Student: The target is the HTH-type transcriptional regulator PuuR from Roseovarius: MIGDRIKSLRRVRKLTLKQLADQVGISEGHMSKIENDKTQPSVGVLHKITQSLDVTIGLLFNEKNGHERPVSRAGERPVIDLDPVRRGTGIRLERIIPHSQDHILQCNIHIIEPGGSSEDHIQHVGEEVGYVLDGELDLFLDDDVYHLSKNDSFHFNSSRKHAYRNPGEAQTRILWANTPPTF

The starting design is a 69-residue minibinder: SAAEELLERFATGAATDEERREFSLMFYMVTGGRPEAQRIMAEDPARAARILSELYPDEFEYLARLILQ

Where do they meet?

Tutor: Binder helices 2 and 5 lie against a largely helical patch that includes the target's V43, H47, I57 and F61. Binder helices 3 and 4 and nearby loops meet target loops around L82, P84, R87, H99 and F183. All structures and effects here are computed, not measured.

Student: Does E59Q make the binder–target association less stable?

Tutor: No, the predicted association becomes more stable. In binder helix 5, glutamate and glutamine both rest against the target's F61. A neutral amide may be easier to shelter beside that ring than a charge. This candidate becomes the running best.

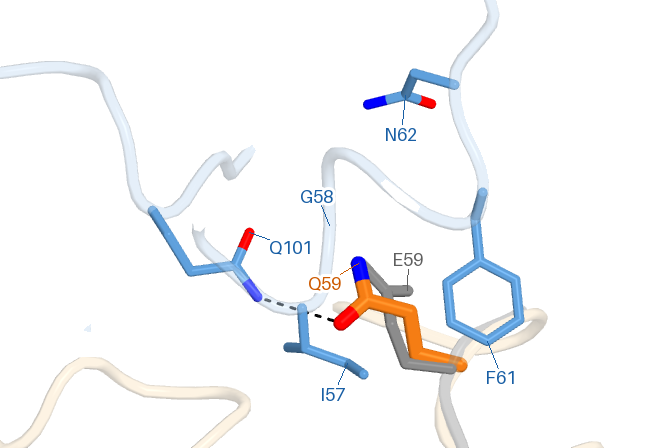
E59Q near the target's I57, F61 and Q101, with the old side chain gray, the new one orange and target residues blue. Throughout, dashed lines are the polar contacts of just the one model drawn; a bond that most other predictions lack is treated as absent in the text.

Student: Would V30R/D44G likely compromise the binder's hold?

Tutor: Yes, it likely would. In helix 2, R30 reaches the target's I57 and forms a salt bridge with its E63, where valine made only glancing contacts. Loop residue 44 loses its salt bridge to the target's R87, though binder E43 picks one up. Either a bulky charge beside I57 or glycine's flexibility could be responsible.

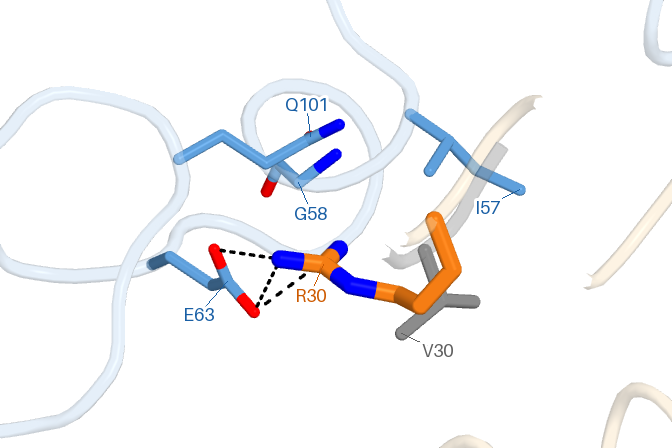
V30R with the target's I57, E63 and Q101.

Student: L25M/I40L would impair recognition of the target. True?

Tutor: True, according to the prediction. M25 in helix 2 keeps leucine's contacts with the target's V43 and H47, while L40 in helix 3 keeps target F183 but loses V85. Binder M29 also slips off target L46. Both replacements stay hydrophobic, so shape may matter, at either position.

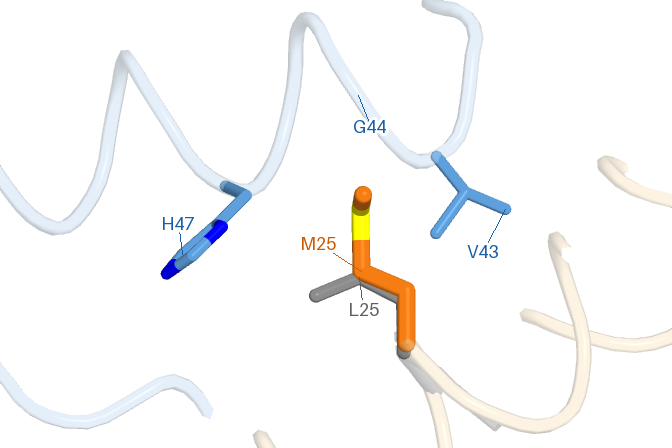
L25M with the target's V43, G44 and H47.

Student: Could L55Q give the binder a tighter hold?

Tutor: No, the modelled hold is looser. L55 in helix 4 sits among the target's P84, H99 and F183. Glutamine gains target I80 and a hydrogen bond to R95 but leaves F183, and binder R34 loses hydrogen bonds to the target backbone. A polar amide seems a poor match for this ring-lined spot.

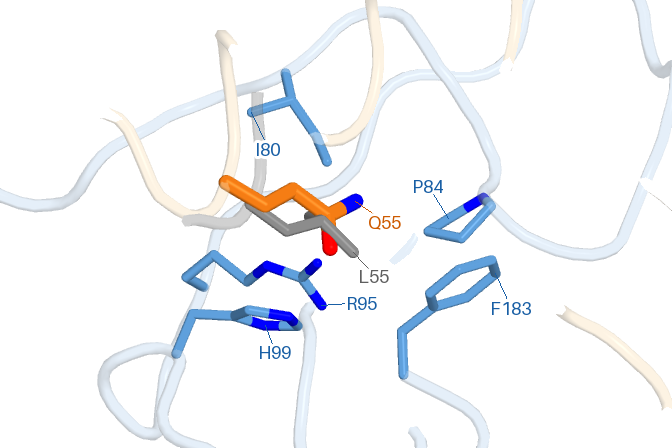
L55Q with the target's P84, R95, H99 and F183.

Student: Relative to the running best, would Y56F/L63E be expected to raise or lower binding?

Tutor: Lower it, most likely, and by a lot. Without its hydroxyl, binder loop residue 56 keeps the target's H99 but loses S100. In helix 5, position 63 goes from grazing the target's L46 to pressing a carboxylate against it. Burying that charge could be costly, but the two replacements cannot be separated.

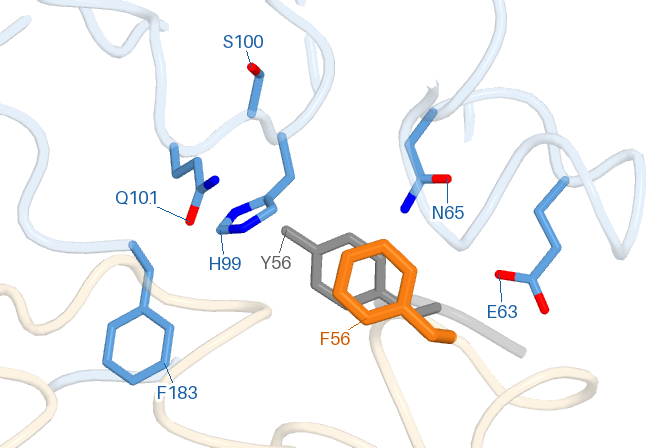
Y56F with the target's H99, S100 and Q101.

Student: What consequence does E36I have for binding?

Tutor: Essentially none is predicted. Isoleucine in helix 3 keeps glutamate's contacts with the target's H124 and T182 and adds V85, while binder helix 4 loses contacts with target L82 and D83. The charge appears dispensable, but the running best still carries only E59Q.

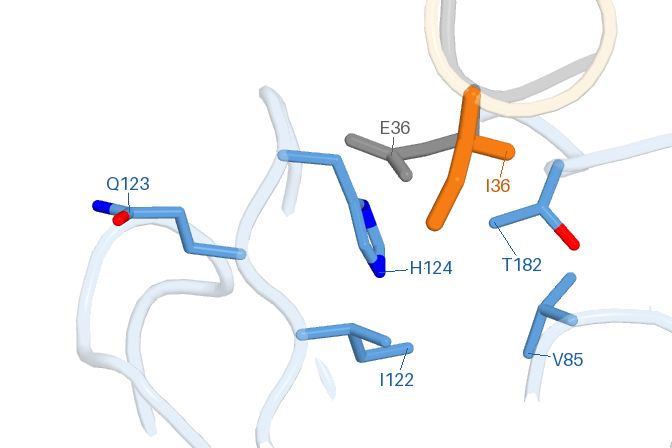
E36I with the target's V85, H124 and T182.

Student: Does I51Y make the association less stable?

Tutor: Yes, it is computed to be less stable. Both side chains, in helix 4, touch the target's L82, P84 and F183, though binder R47 no longer lies against target R87. The contacts explain little; perhaps the large ring fits less comfortably than isoleucine.

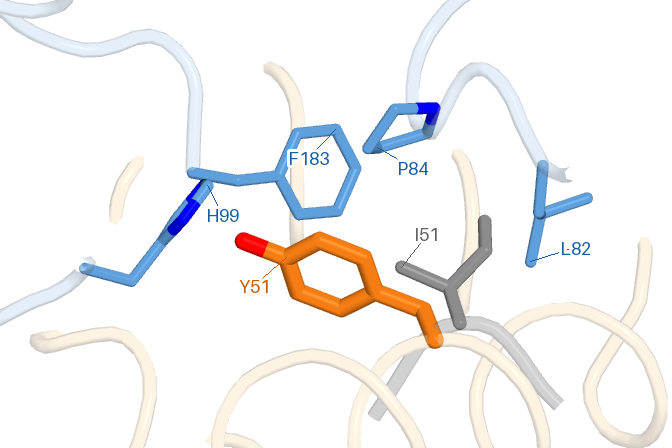
I51Y with the target's L82, P84 and F183.

Student: Would R39E/I51P likely compromise the hold?

Tutor: Yes, the prediction is far worse. Position 39 in helix 3 has no lasting target contact with either charge. P51 loses the target's L82, and binder R34 loses some of its grip on target H103 and F183. Proline lacks the backbone NH that helix 4 needs, making it the natural suspect, although the charge reversal may contribute.

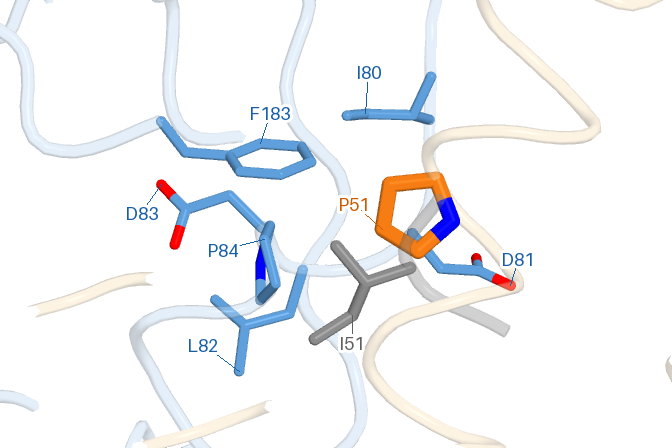
I51P with the target's L82, P84 and F183.

Student: L55V would impair recognition. True?

Tutor: Not true; predicted recognition stays about steady. Valine gives up the target's P84 but keeps H99 and F183, and binder Y56 now touches F183 too. Taken with L55Q, this suggests that nonpolar character matters more here than length. The running best keeps leucine.

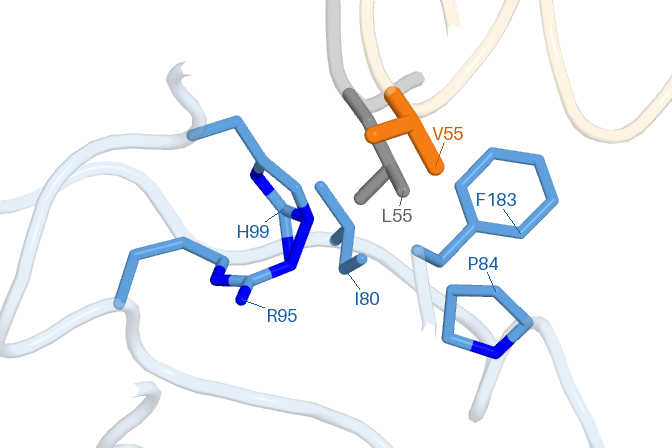
L55V with the target's P84, H99 and F183.

Student: Could L25Y/Q59E give a tighter hold?

Tutor: No, a looser hold is expected. Y25 keeps the target's V43 and H47, adds G44 and hydrogen-bonds to H47, but binder M29 loses target L46. Position 59 still touches target F61, with its charge restored. Undoing the earlier gain could explain the loss, so tyrosine's own effect is unclear.

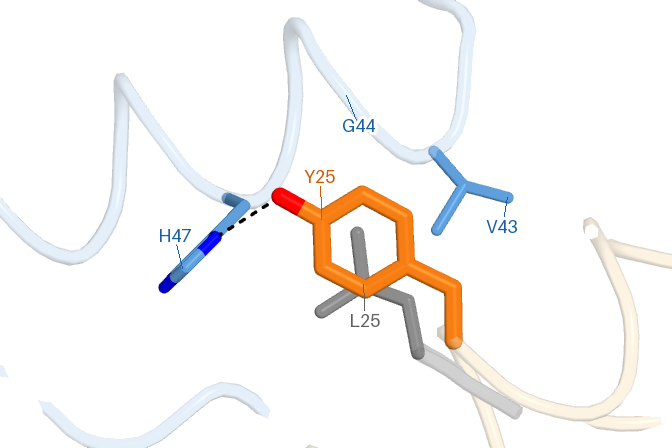
L25Y with the target's V43, G44 and H47.

Student: Would R34L/E36Q be expected to raise or lower binding?

Tutor: Lower it, most likely. From its binder loop, R34 hydrogen-bonds to the backbone of the target's S100, H103 and F183 and lies along P181 to F183. Leucine cannot make those bonds and only brushes T182. Q36 trades target H124 for F183 and a hydrogen bond to the T182 backbone. Since position 36 tolerates isoleucine, losing arginine is the likelier cause, though unproven.

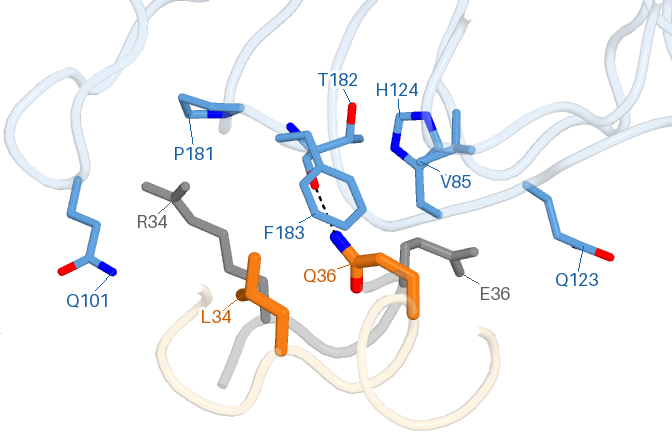
R34L/E36Q with the target's P181, T182 and F183.

Student: What consequence does E36R/Q59M have for binding?

Tutor: Predicted binding becomes weaker. R36 keeps the target's T182 but loses H124, while M59 adds target I57 to its F61 contact. Elsewhere, binder M29, I40 and L55 lose contacts. Either the positive charge at 36 or the missing amide at 59 could matter.

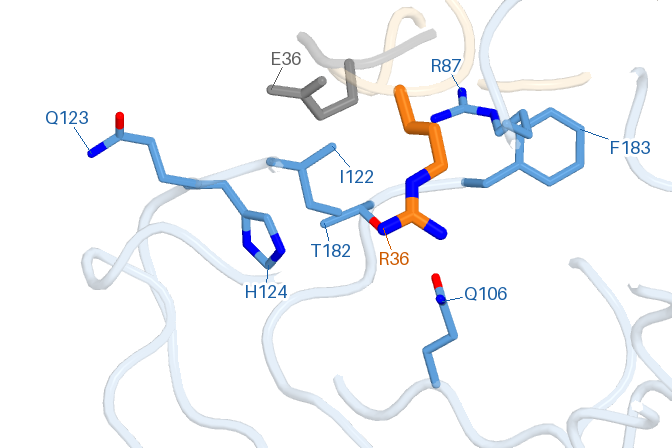
E36R with the target's H124, T182 and F183.

Student: Does F27K/V30M make the association less stable?

Tutor: No, it becomes more stable in the prediction. In helix 2, position 27 gives up its contact with the target's F183, and M30 makes a backbone hydrogen bond to target Q101, which valine only grazed. Binder M41 now meets F183, Y28 meets target H47, and E43 takes over from D44 in pairing with target R87. The interface may be resettling, but neither replacement can take sole credit. Both join E59Q in the running best.

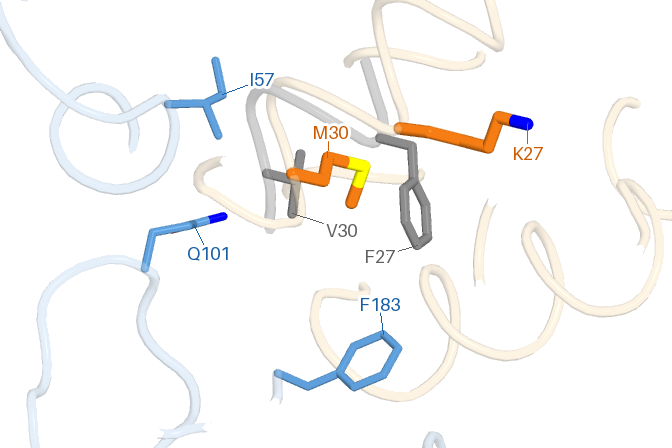
F27K/V30M with the target's I57, Q101 and F183.

Student: Would L55Q/Y62F likely compromise the hold?

Tutor: Yes, probably. Q55 keeps leucine's neighbours this time and hydrogen-bonds to the target's H99. In helix 5, F62 still touches the target's I2, Q40 and F61 but loses tyrosine's hydrogen bond to Q40. L55Q alone fares worse in the earlier background, so the missing hydroxyl need not be the cause.

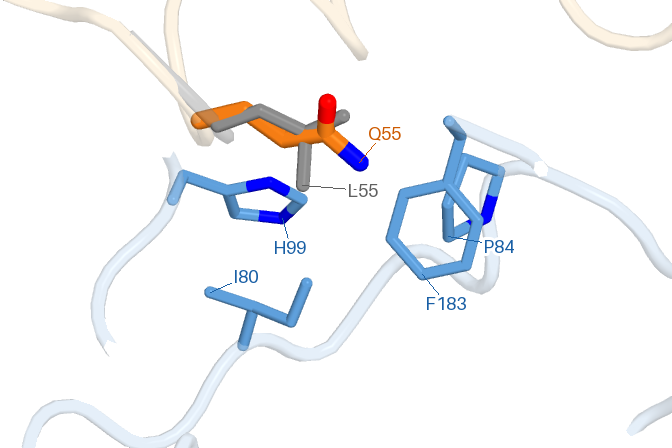
L55Q with the target's P84, H99 and F183.

Student: Y62S would impair recognition. True?

Tutor: True, recognition is predicted to suffer. Serine keeps the target's F61 but loses I2 and Q40, including the hydrogen bond. New contacts from binder Q59 to target E63 and binder L63 to target F61 apparently do not compensate. Tyrosine's ring and reach seem to matter, since a hydroxyl alone is insufficient.

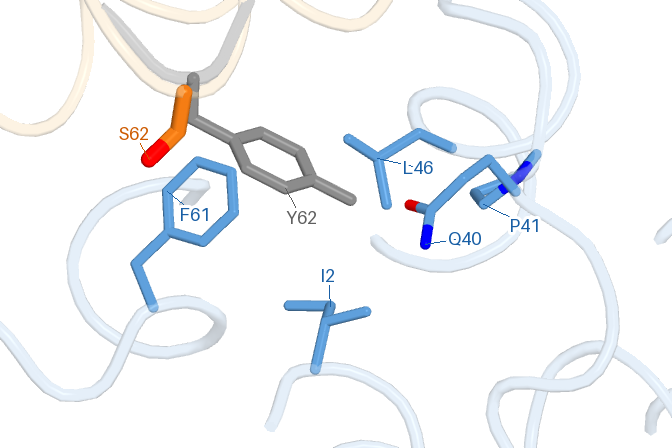
Y62S with the target's I2, Q40 and F61.

Student: Which design comes out best overall?

Tutor: The one with F27K/V30M/E59Q. It is predicted to bind far better than the start, with a confidently modelled interface in which Q59 also hydrogen-bonds to the target's Q101. Its sequence is: SAAEELLERFATGAATDEERREFSLMKYMMTGGRPEAQRIMAEDPARAARILSELYPDQFEYLARLILQ

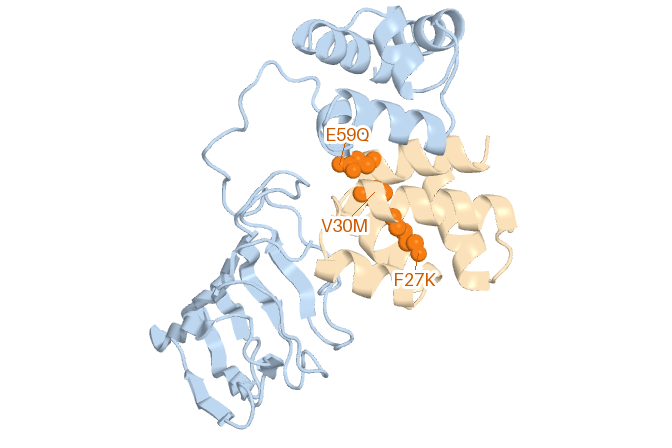
The final complex, with the target pale blue, the binder pale orange and side chains that differ from the start as orange spheres.

Student: So what does this target want from a binder?

Tutor: The predictions favor nonpolar side chains around the target's F183 and its neighbouring loops: binder I40 and M41, isoleucine at 51, and leucine or valine at 55. Arginine at binder 34 supplies hydrogen bonds to the target backbone, and Y56 lies against the target's H99 to Q101.

On the helical patch, they favor binder L25 and M29 around the target's V43, H47 and I57, with neutral glutamine at 59 and tyrosine at 62 beside target F61. Binder K27 and M30 are supported as a pair, and position 36 accepts glutamate or isoleucine.

They argue against glutamate at 59, glutamine at 55, tyrosine at 51 and serine at 62. Proline at 51, glutamate at 63 and loss of R34 also look risky, though each appears only alongside another replacement. An added hydrogen bond or salt bridge is no guarantee of better predicted binding.